# A nanobody against a glutaredoxin domain

The starting design is a nanobody with no reliably predicted position on its target, a glutaredoxin domain-containing protein from Rhodospirillales. All structures and effects on binding described here are a model's informed guesses, and none has been measured.

Target: MLVELYARKDCVFCGKVRAWFARHQIPYIEHTVSGVDDFARMQERLPGARSIPQVVIDDHLIGGLDTLLRYEGPLLERLKGPTPPLDAAPAASPSS

Starting nanobody: EVQLVESGGGLVQAGGSLRLSCVASGITLSPYRNAWYRQPPGNERDWVATIILDITDYADSVKGRFTVSRDNAKNTLYLQMNSLEPEDTATYYCWDQNNGIWGQGTLVTVSS

Folding the sequences together gives this model.
């Protein structure tokens, strides 16, 4: 799955979305929205986007921070699958 | 011509069931996020149900009675409404988040 984020550097909610992706080790492509022209380009692609941050999965608008938090469990399950067994996680490899 | 068309509304007695359909034309329904809203007479539009990816979520007032589903092959969003109550009387609208558009609505009237 391809994950994208529309965000601005000095946006608190954008920072929280970045932290959420980092905490869950979800790779994504960031698109900078730093003015009226950038926002207009986002809306040309995603007519339903009326604010930032906005998350896009497989070319479809998912929503912002509230959507990520509300649907966190099911979204994580789809994005990276179930939590791996504990004996696999500590080394990022199969050693214990 | 890009539009969403709801259907399946009508008059039904309390305790009855209806299935609403929302057919997209001129666009493909987003496979990720669609929603149903309703507007009771003289009131604001209220959220009813959301389908996002394969996740469903419902307003507390309809949970257990309503089921949202999507048939991508038919480009159609559904709302199955069971155990209808007079308080469910409203115009029901579908919403496609990706394209940012509403349907024109279908009226549901629940009589006692």
């Amino acid at each position: 799955m391809l994950v994208e984020l529309y965000a601005r550097k000095d946006c608190v909610f954008c920072g929280k979305v970045r932290a959420w992706f980092a905490r869950h080790q979800i790779p994504y492509i960031e698109h900078t929205v730093s003015g009226v022209d950038d926002f207009a380009r986002m809306q040309e692609r995603l007519p339903g986007a009326r604010s930032i941050p906005q998350v896009v999965i497989d070319d479809h608008l998912i929503g912002g921070l509230d959507t990520l938090l509300r649907y966190e469990g099911p979204l994580l399950e789809r994005l990276k699958g179930p939590t791996p067994p504990l004996d696999a996680a500590p080394a990022a490899s199969p050693s214990s | 011509e890009v539009q969403l068309v709801e259907s399946g509304g009508g008059l039904v007695q309390a305790g009855g069931s209806l299935r609403l359909s929302c057919v997209a034309s001129g666009i493909t329904l987003s496979p990720y996020r669609n929603a149903w809203y309703r507007q009771p007479p003289g009131n604001e539009r209220d959220w009813v149900a959301t389908i996002i990816l394969d996740i469903t979520d419902y307003a507390d007032s309809v949970k257990g009675r309503f089921t949202v589903s999507r048939d991508n092959a038919k480009n159609t969003l559904y709302l199955q409404m069971n155990s209808l109550e007079p308080e469910d009387t409203a115009t029901y609208y579908c919403w496609d988040q990706n394209n940012g558009i509403w349907g024109q609505g279908t009226l549901v009237t629940v009589s006692s």

Residues are numbered sequentially along each chain, not by an antibody scheme. Substitutions are always in the binder, and each new design is made from and compared with the best so far, called the working design.

## The three CDR loops

The first design combines Q97K and N98Q in CDR3, where neither original residue has an assignable contact. The variant seems, in prediction, to bind less strongly than the working design. Its placement is also uncertain, so no contact explains the decline.

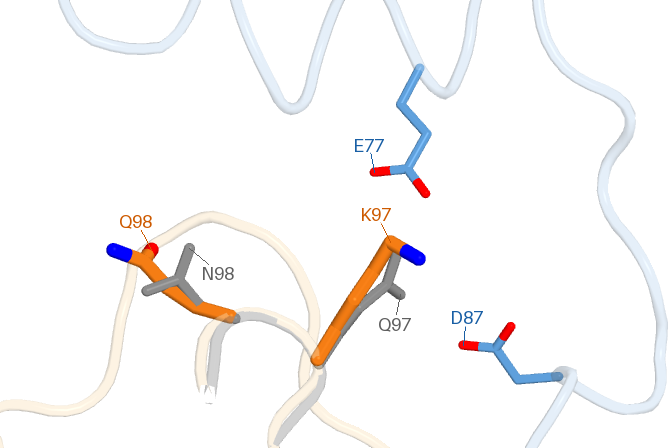
Q97K and N98Q with target Glu77 and Asp87, the old binder overlaid on the new pose; in close-ups, old side chains are gray, new ones orange and target residues blue. Only one of the repeated predictions is pictured each time, with dashes for its possible hydrogen bonds; the text goes by what most predictions agree on, which may be fewer bonds.

R33S in CDR1 and L53V in CDR2 shorten two side chains with no known partners. This variant's predicted binding is on par with that of the working design. It still finds no definite position, and the starting sequence stays.

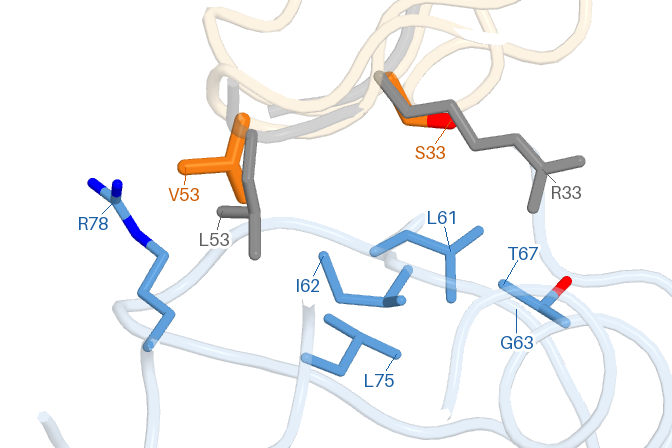
R33S and L53V with target Leu61, Ile62, Thr67, Leu75 and Arg78.

D57S removes a negative charge from CDR2, again at a residue without established contacts. With this substitution, the binder is expected to bind less strongly. The charge may be useful, but the unsettled complex cannot show why.

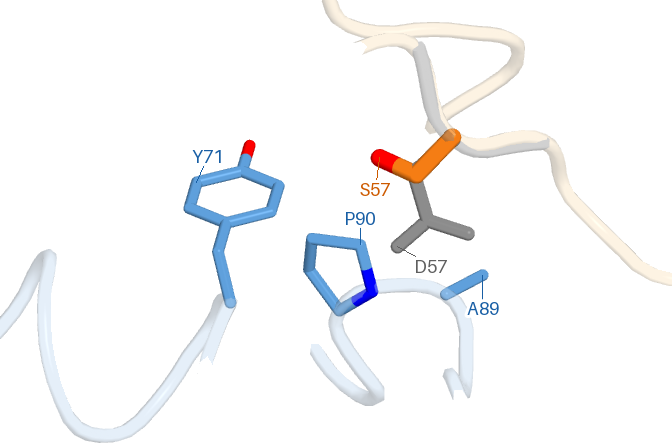
D57S with target Tyr71, Ala89 and Pro90, the old binder overlaid on the new pose.

D57E keeps that charge on a longer side chain, while Q97N shortens a CDR3 amide; neither old residue has a known partner. Once both are made, the modelled binder holds the target more loosely. Its position remains unresolved, leaving the cause open.

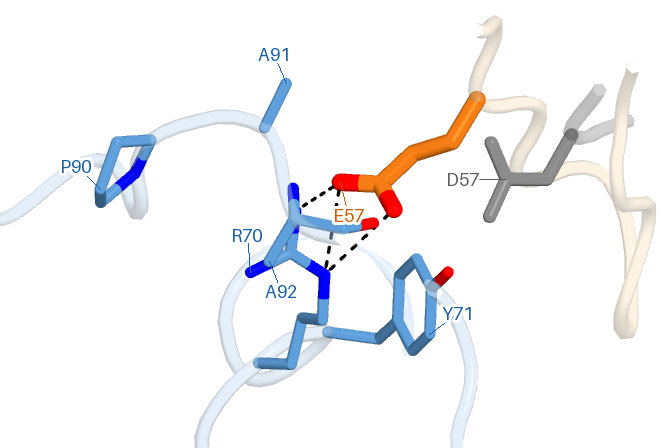
D57E with target Arg70, Tyr71 and Pro90.

L53Y, Q97L and N98E introduce an aromatic ring, a hydrophobic branch and an acid at three positions with no defined contacts. The predicted effect on binding is strongly favorable, and this becomes the working design.

The binder now has a well-defined pose. Tyr53 lies against target Ile62 and Arg78 and hydrogen-bonds to the backbone of target Ile57. Leu97 covers target Leu61 and Ile62. Glu98 touches target Leu46 and Leu61, hydrogen-bonds to the Leu61 backbone, and forms a backbone-to-backbone bond with target Gly48. Burying nonpolar strand residues while satisfying nearby backbone groups probably anchors the binder, although no single substitution can take the credit.

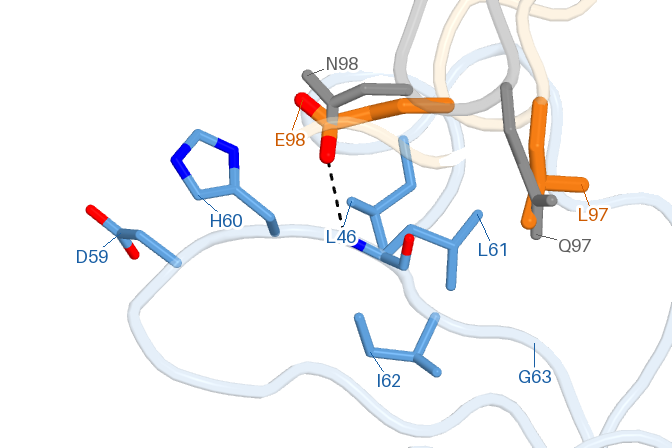
N98E and Q97L with target Leu46, His60, Leu61 and Ile62.

## The core and rim of the interface

Next come P31D, D54I and N99D. Binder Pro31 rests on target His60, Asp54 grazes target Arg78, and Asn99 just reaches target Pro47 and Gly48. Predicted affinity is far lower than for the working design.

The binder shifts. Asp31 moves to target Pro47, Ile54 meets target Arg78, and Asp99 forms a salt bridge with target Arg50. Meanwhile, binder Arg33 loses its bond to the target Ile62 backbone, and Tyr53 leaves target Arg78. The new contacts apparently fail to repay the disruption of the old ones.

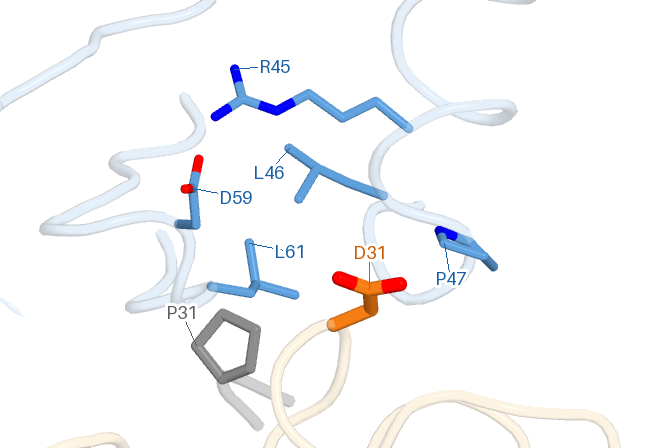
P31D with target Leu46, Pro47 and Leu61, the old binder overlaid on the new pose.

Y53D alone replaces the ring that contacts target Ile62 and Arg78 and bonds to the Ile57 backbone. The variant appears to bind far less strongly in the model, and its pose is no longer dependable. Aspartate could complement the arginine's charge, but it probably cannot replace tyrosine's reach and broad nonpolar face.

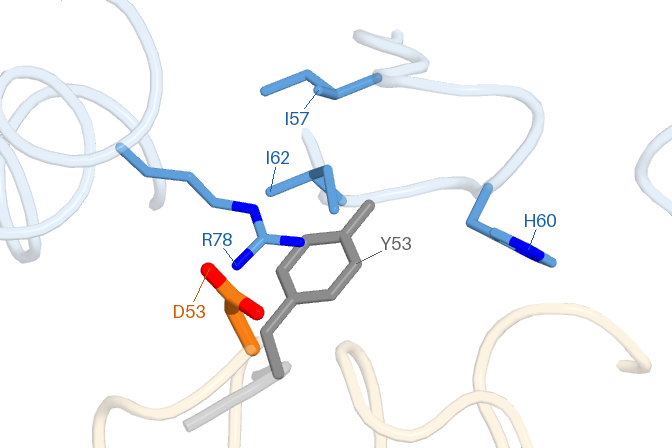
Y53D overlaid on the earlier pose, with target Ile57, His60, Ile62 and Arg78.

R33Q, L97Q and E98Q place glutamine at three interface positions. Binder Arg33 hydrogen-bonds to target Thr67 and the Ile62 backbone, Leu97 covers target Leu61 and Ile62, and Glu98 engages target Leu46, Gly48 and Leu61. Computed binding is weaker than that of the working design.

The backbone bonds survive, and Gln98 adds one to target Asp59. However, Gln33 loses target Thr67, Gln97 loses Ile62 and Gln98 loses Leu46. Reduced nonpolar contact is a plausible cost.

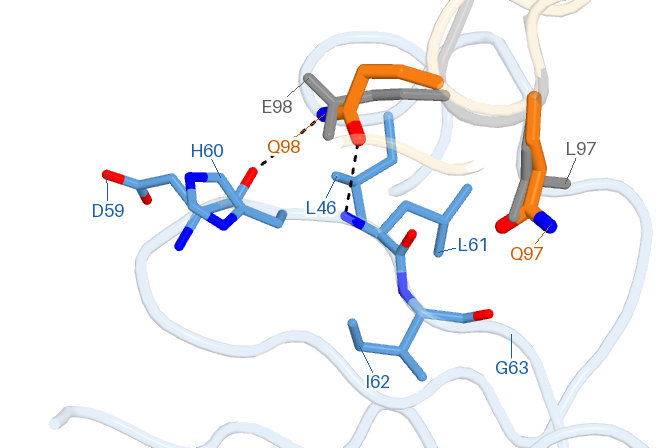
E98Q and L97Q with target Leu46, Asp59, Leu61 and Ile62.

N99K changes a rim residue that only brushes target Pro47 and Gly48. With this substitution, the binder is predicted to bind more strongly, and Lys99 is carried forward. Lysine touches the same residues just as lightly, while neighboring Glu98 gains contact with target His60. The benefit may be indirect, since lysine's own contacts do not explain it.

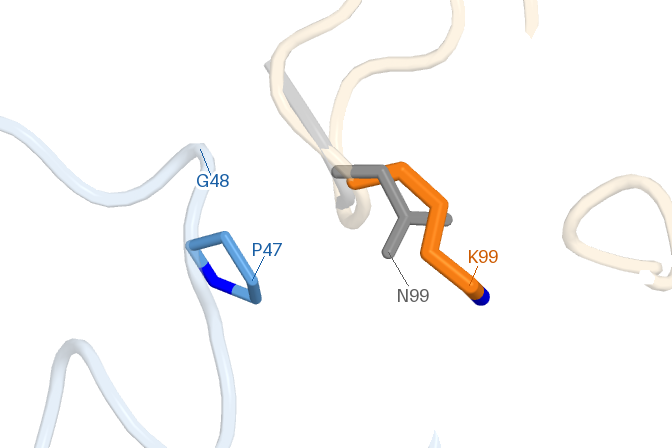
N99K with target Pro47 and Gly48.

## CDR2 and its neighbors at the target's helices and strands

R33Y, Y53D and D54W are made together. Binder Arg33 bonds to target Ile62 and Thr67, Tyr53 lies against target Ile62 and Arg78, and Asp54 skims that arginine. Once the substitutions are made, the binder is expected to hold the target more loosely.

This time Asp53 does form a salt bridge with target Arg78. Trp54 spreads over target Pro74, Leu75 and Arg78 and bonds to the Pro74 backbone, perhaps helping to preserve a pose. Yet Tyr33 makes only glancing contacts, and binder positions 52 and 53 both let go of target Ile62. Gains on the helix seem not to offset losses on the strand.

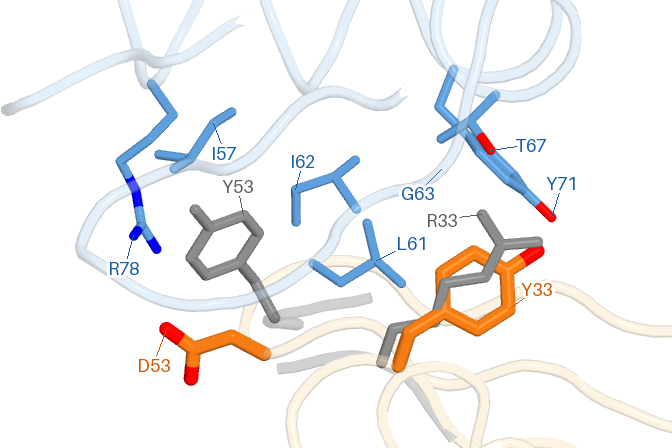
R33Y and Y53D with target Ile57, Ile62, Thr67, Tyr71 and Arg78.

I55V, D57Y and E98N alter both CDR2 and CDR3. Binder Ile55 sits against target Pro74 and Leu75. Asp57 forms a salt bridge with target Arg70 and both touches and hydrogen-bonds to target Tyr71. Glu98 contacts target Leu46, Gly48, His60 and Leu61. The computed effect is severely detrimental, and the binder cannot be placed reliably. Removing both acids probably breaks separate polar anchors, though the smaller valine may also contribute.

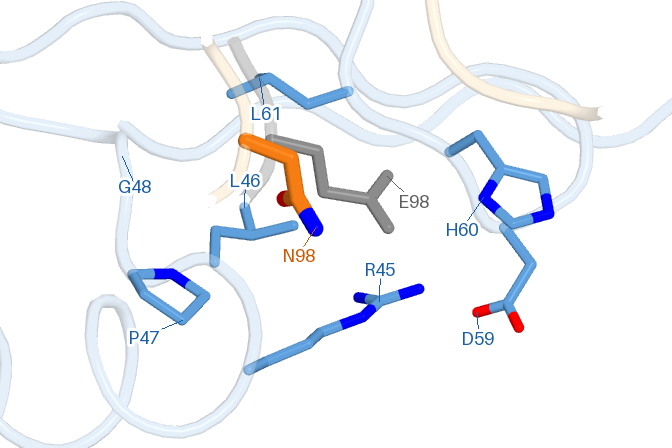
E98N overlaid on the earlier pose, with target Leu46, Gly48, His60 and Leu61.

R33L, I52M and L97V follow. Binder Arg33 bonds to target Ile62 and Thr67, Ile52 fits against target Ile62 and Tyr71, and Leu97 touches target Leu61. Predicted affinity is much lower, and no clear pose remains. All three replacements are hydrophobic, which suggests that nonpolar character is insufficient without a matching shape or hydrogen-bonding group.

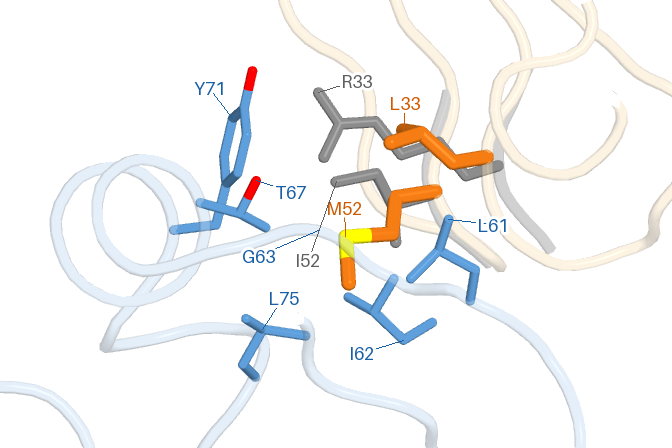
I52M and R33L overlaid on the earlier pose, with target Ile62, Thr67 and Tyr71.

## CDR1 and the flanking contacts

Y32S and R33H shrink two adjacent side chains. Binder Tyr32 lies across target Asp58, His60 and Ile62, while Arg33 bonds to target Thr67 and the Ile62 backbone. The variant seems to bind more strongly in the prediction and becomes the working design.

Ser32 keeps contact with target His60 and adds a hydrogen bond to the target Leu61 backbone. His33 gives up target Thr67 but keeps the Ile62 backbone bond and now rests against that residue too. Binder Tyr53 also regains its bond to target Ile57, absent in the previous working design. The smaller pair probably lets CDR1 fit the strand more closely.

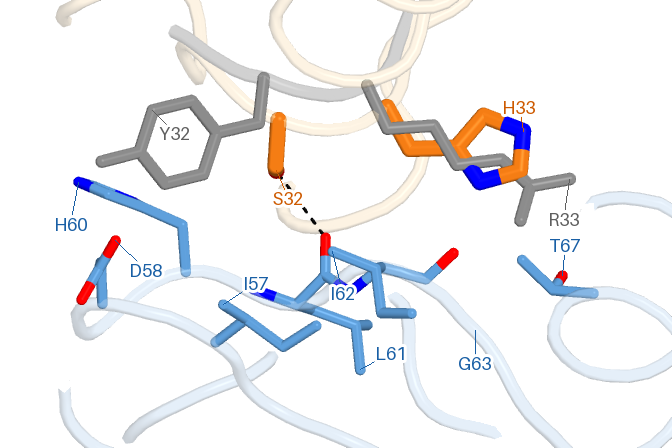
Y32S and R33H with target Asp58, His60, Leu61, Ile62 and Thr67.

S32L and I55T make one position more hydrophobic and another more polar. Binder Ser32 touches target His60 and bonds to the Leu61 backbone, and Ile55 covers target Pro74 and Leu75. With these substitutions, the binder is expected to bind far less strongly.

Leu32 reaches target His60 and Ile62 but lacks the backbone bond, Thr55 loses target Leu75, and Tyr53 loses its bond to target Ile57. These losses presumably outweigh a new salt bridge between binder Asp54 and target Arg78.

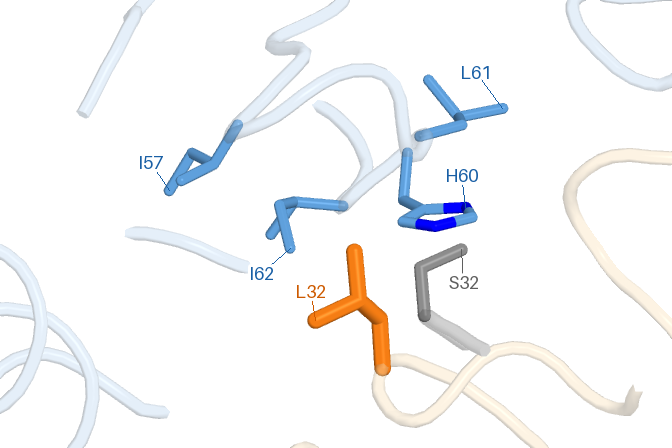
S32L with target Ile57, His60, Leu61 and Ile62.

P31S, Y53W and K99F span all three loops. Binder Pro31 touches target His60, Tyr53 engages target Ile57, Ile62 and Arg78, and Lys99 lies lightly by target Pro47 and Gly48. Modelled binding is weaker than that of the working design.

Ser31 keeps target His60, Phe99 meets target Pro47, and Trp53 spreads across target Met1, Ile57, Ile62, Leu75 and Arg78. However, the hydrogen bonds from binder positions 32 and 53 disappear, as does the contact of binder Ile52 with target Ile62. Broader coverage may come at the expense of a precise fit.

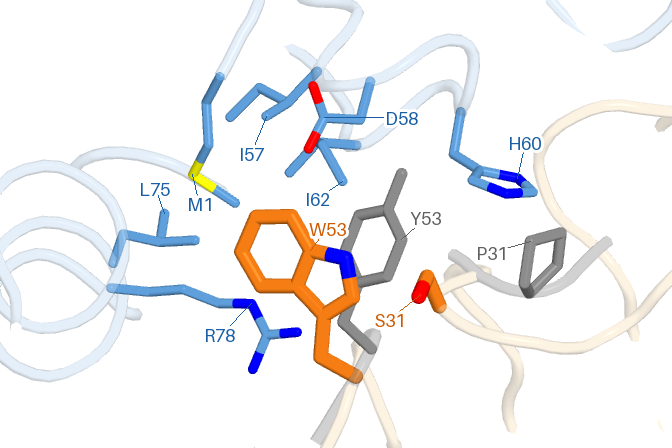
Y53W and P31S with target Met1, Ile57, His60, Ile62, Leu75 and Arg78.

D57R, L97M and E98K reverse two charges and exchange a branched side chain for a flexible one. Binder Asp57 pairs with target Arg70 and Tyr71, Leu97 covers target Leu61 and Ile62, and Glu98 hydrogen-bonds to target Gly48, His60 and Leu61. Once these are changed, the modelled binder holds much more loosely and has no settled position. Arg57 would likely repel target Arg70, and lysine's side chain cannot accept hydrogen bonds as glutamate's does.

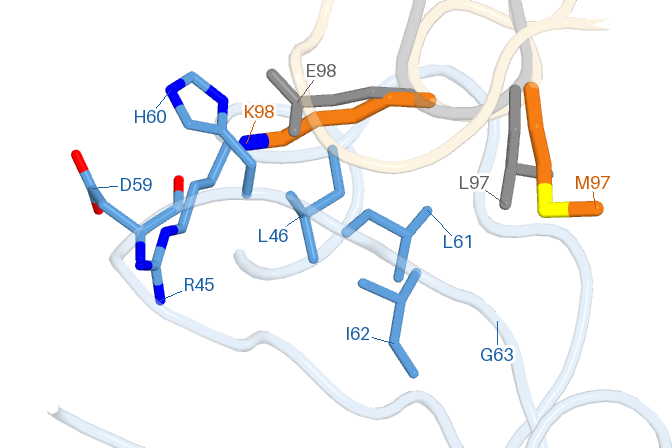
L97M and E98K overlaid on the earlier pose, with target Leu46, His60, Leu61 and Ile62.

T50R and D57M both face the same target helix. Binder Thr50 grazes target Tyr71, while Asp57 bonds to target Tyr71 and Arg70. The predicted effect is strongly detrimental, and the pose becomes uncertain. Methionine cannot form the salt bridge, and the added arginine may bring unwelcome bulk and positive charge near target Arg70.

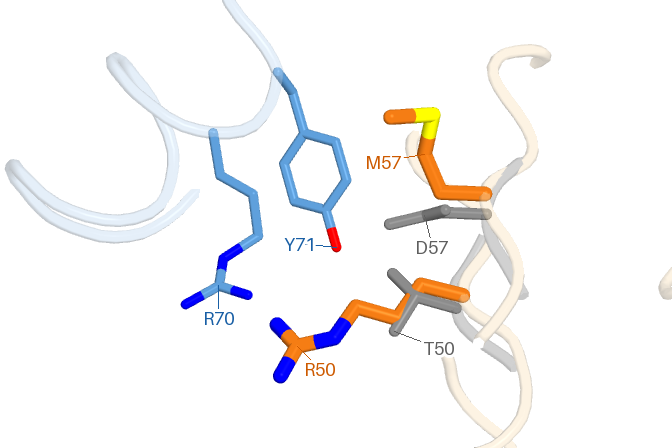
D57M and T50R with target Arg70 and Tyr71.

S32Y, H33Y and Y53L replace the residues that hydrogen-bond to the backbones of target Leu61, Ile62 and Ile57, respectively. Predicted affinity is far lower than for the working design. Tyr32 still touches target His60, Tyr33 touches Ile62 and Leu53 touches Arg78, but all three backbone bonds vanish. Their loss is the likely cause, and a salt bridge from binder Asp54 to target Arg78 again fails to compensate.

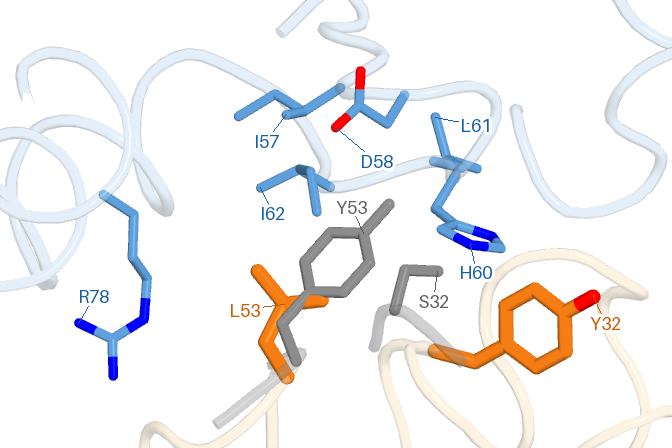
Y53L and S32Y with target Ile57, His60, Leu61, Ile62 and Arg78.

## The complete interface

The best design carries Y32S, R33H, L53Y, Q97L, N98E and N99K. It has a confidently modelled interface and is predicted to bind far better than the starting nanobody.

Final nanobody: EVQLVESGGGLVQAGGSLRLSCVASGITLSPSHNAWYRQPPGNERDWVATIIYDITDYADSVKGRFTVSRDNAKNTLYLQMNSLEPEDTATYYCWDLEKGIWGQGTLVTVSS

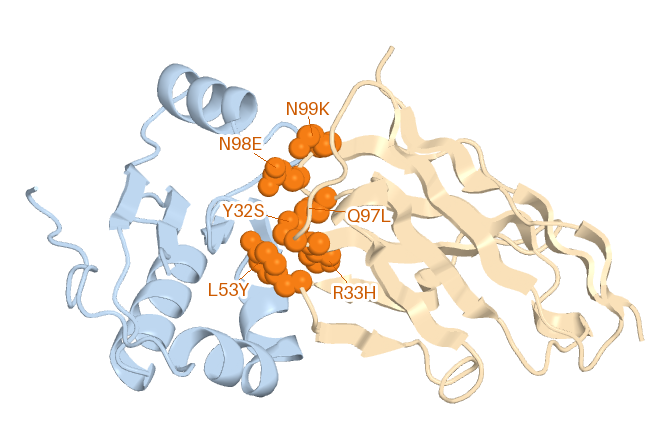
The final complex, with the target pale blue, the binder pale orange and side chains that differ from the start as orange spheres.

The predictions favor a binder that covers the target's strand at His60, Leu61 and Ile62 while hydrogen-bonding to the exposed backbone. In CDR1, they favor a compact polar pair, Ser32 and His33, beside Pro31. In CDR2, Tyr53 supplies both a ring and a hydrogen bond, and it has the clearest support from a single substitution. In CDR3, hydrophobic Leu97 covers the strand, acidic Glu98 links it to the target's Leu46–Gly48 loop, and lysine is preferred at position 99 for reasons that remain unclear.

On the helices, the favored design keeps branched hydrophobic side chains, Ile52 against target Ile62 and Tyr71 and Ile55 against target Pro74 and Leu75, with acidic Asp57 facing target Arg70.

Although most of the evidence comes from combined substitutions, the predictions argue against bulky residues at binder position 32, removing the acids at 57 and 98, and trading strand contacts or backbone hydrogen bonds for extra bulk or salt bridges at the rim.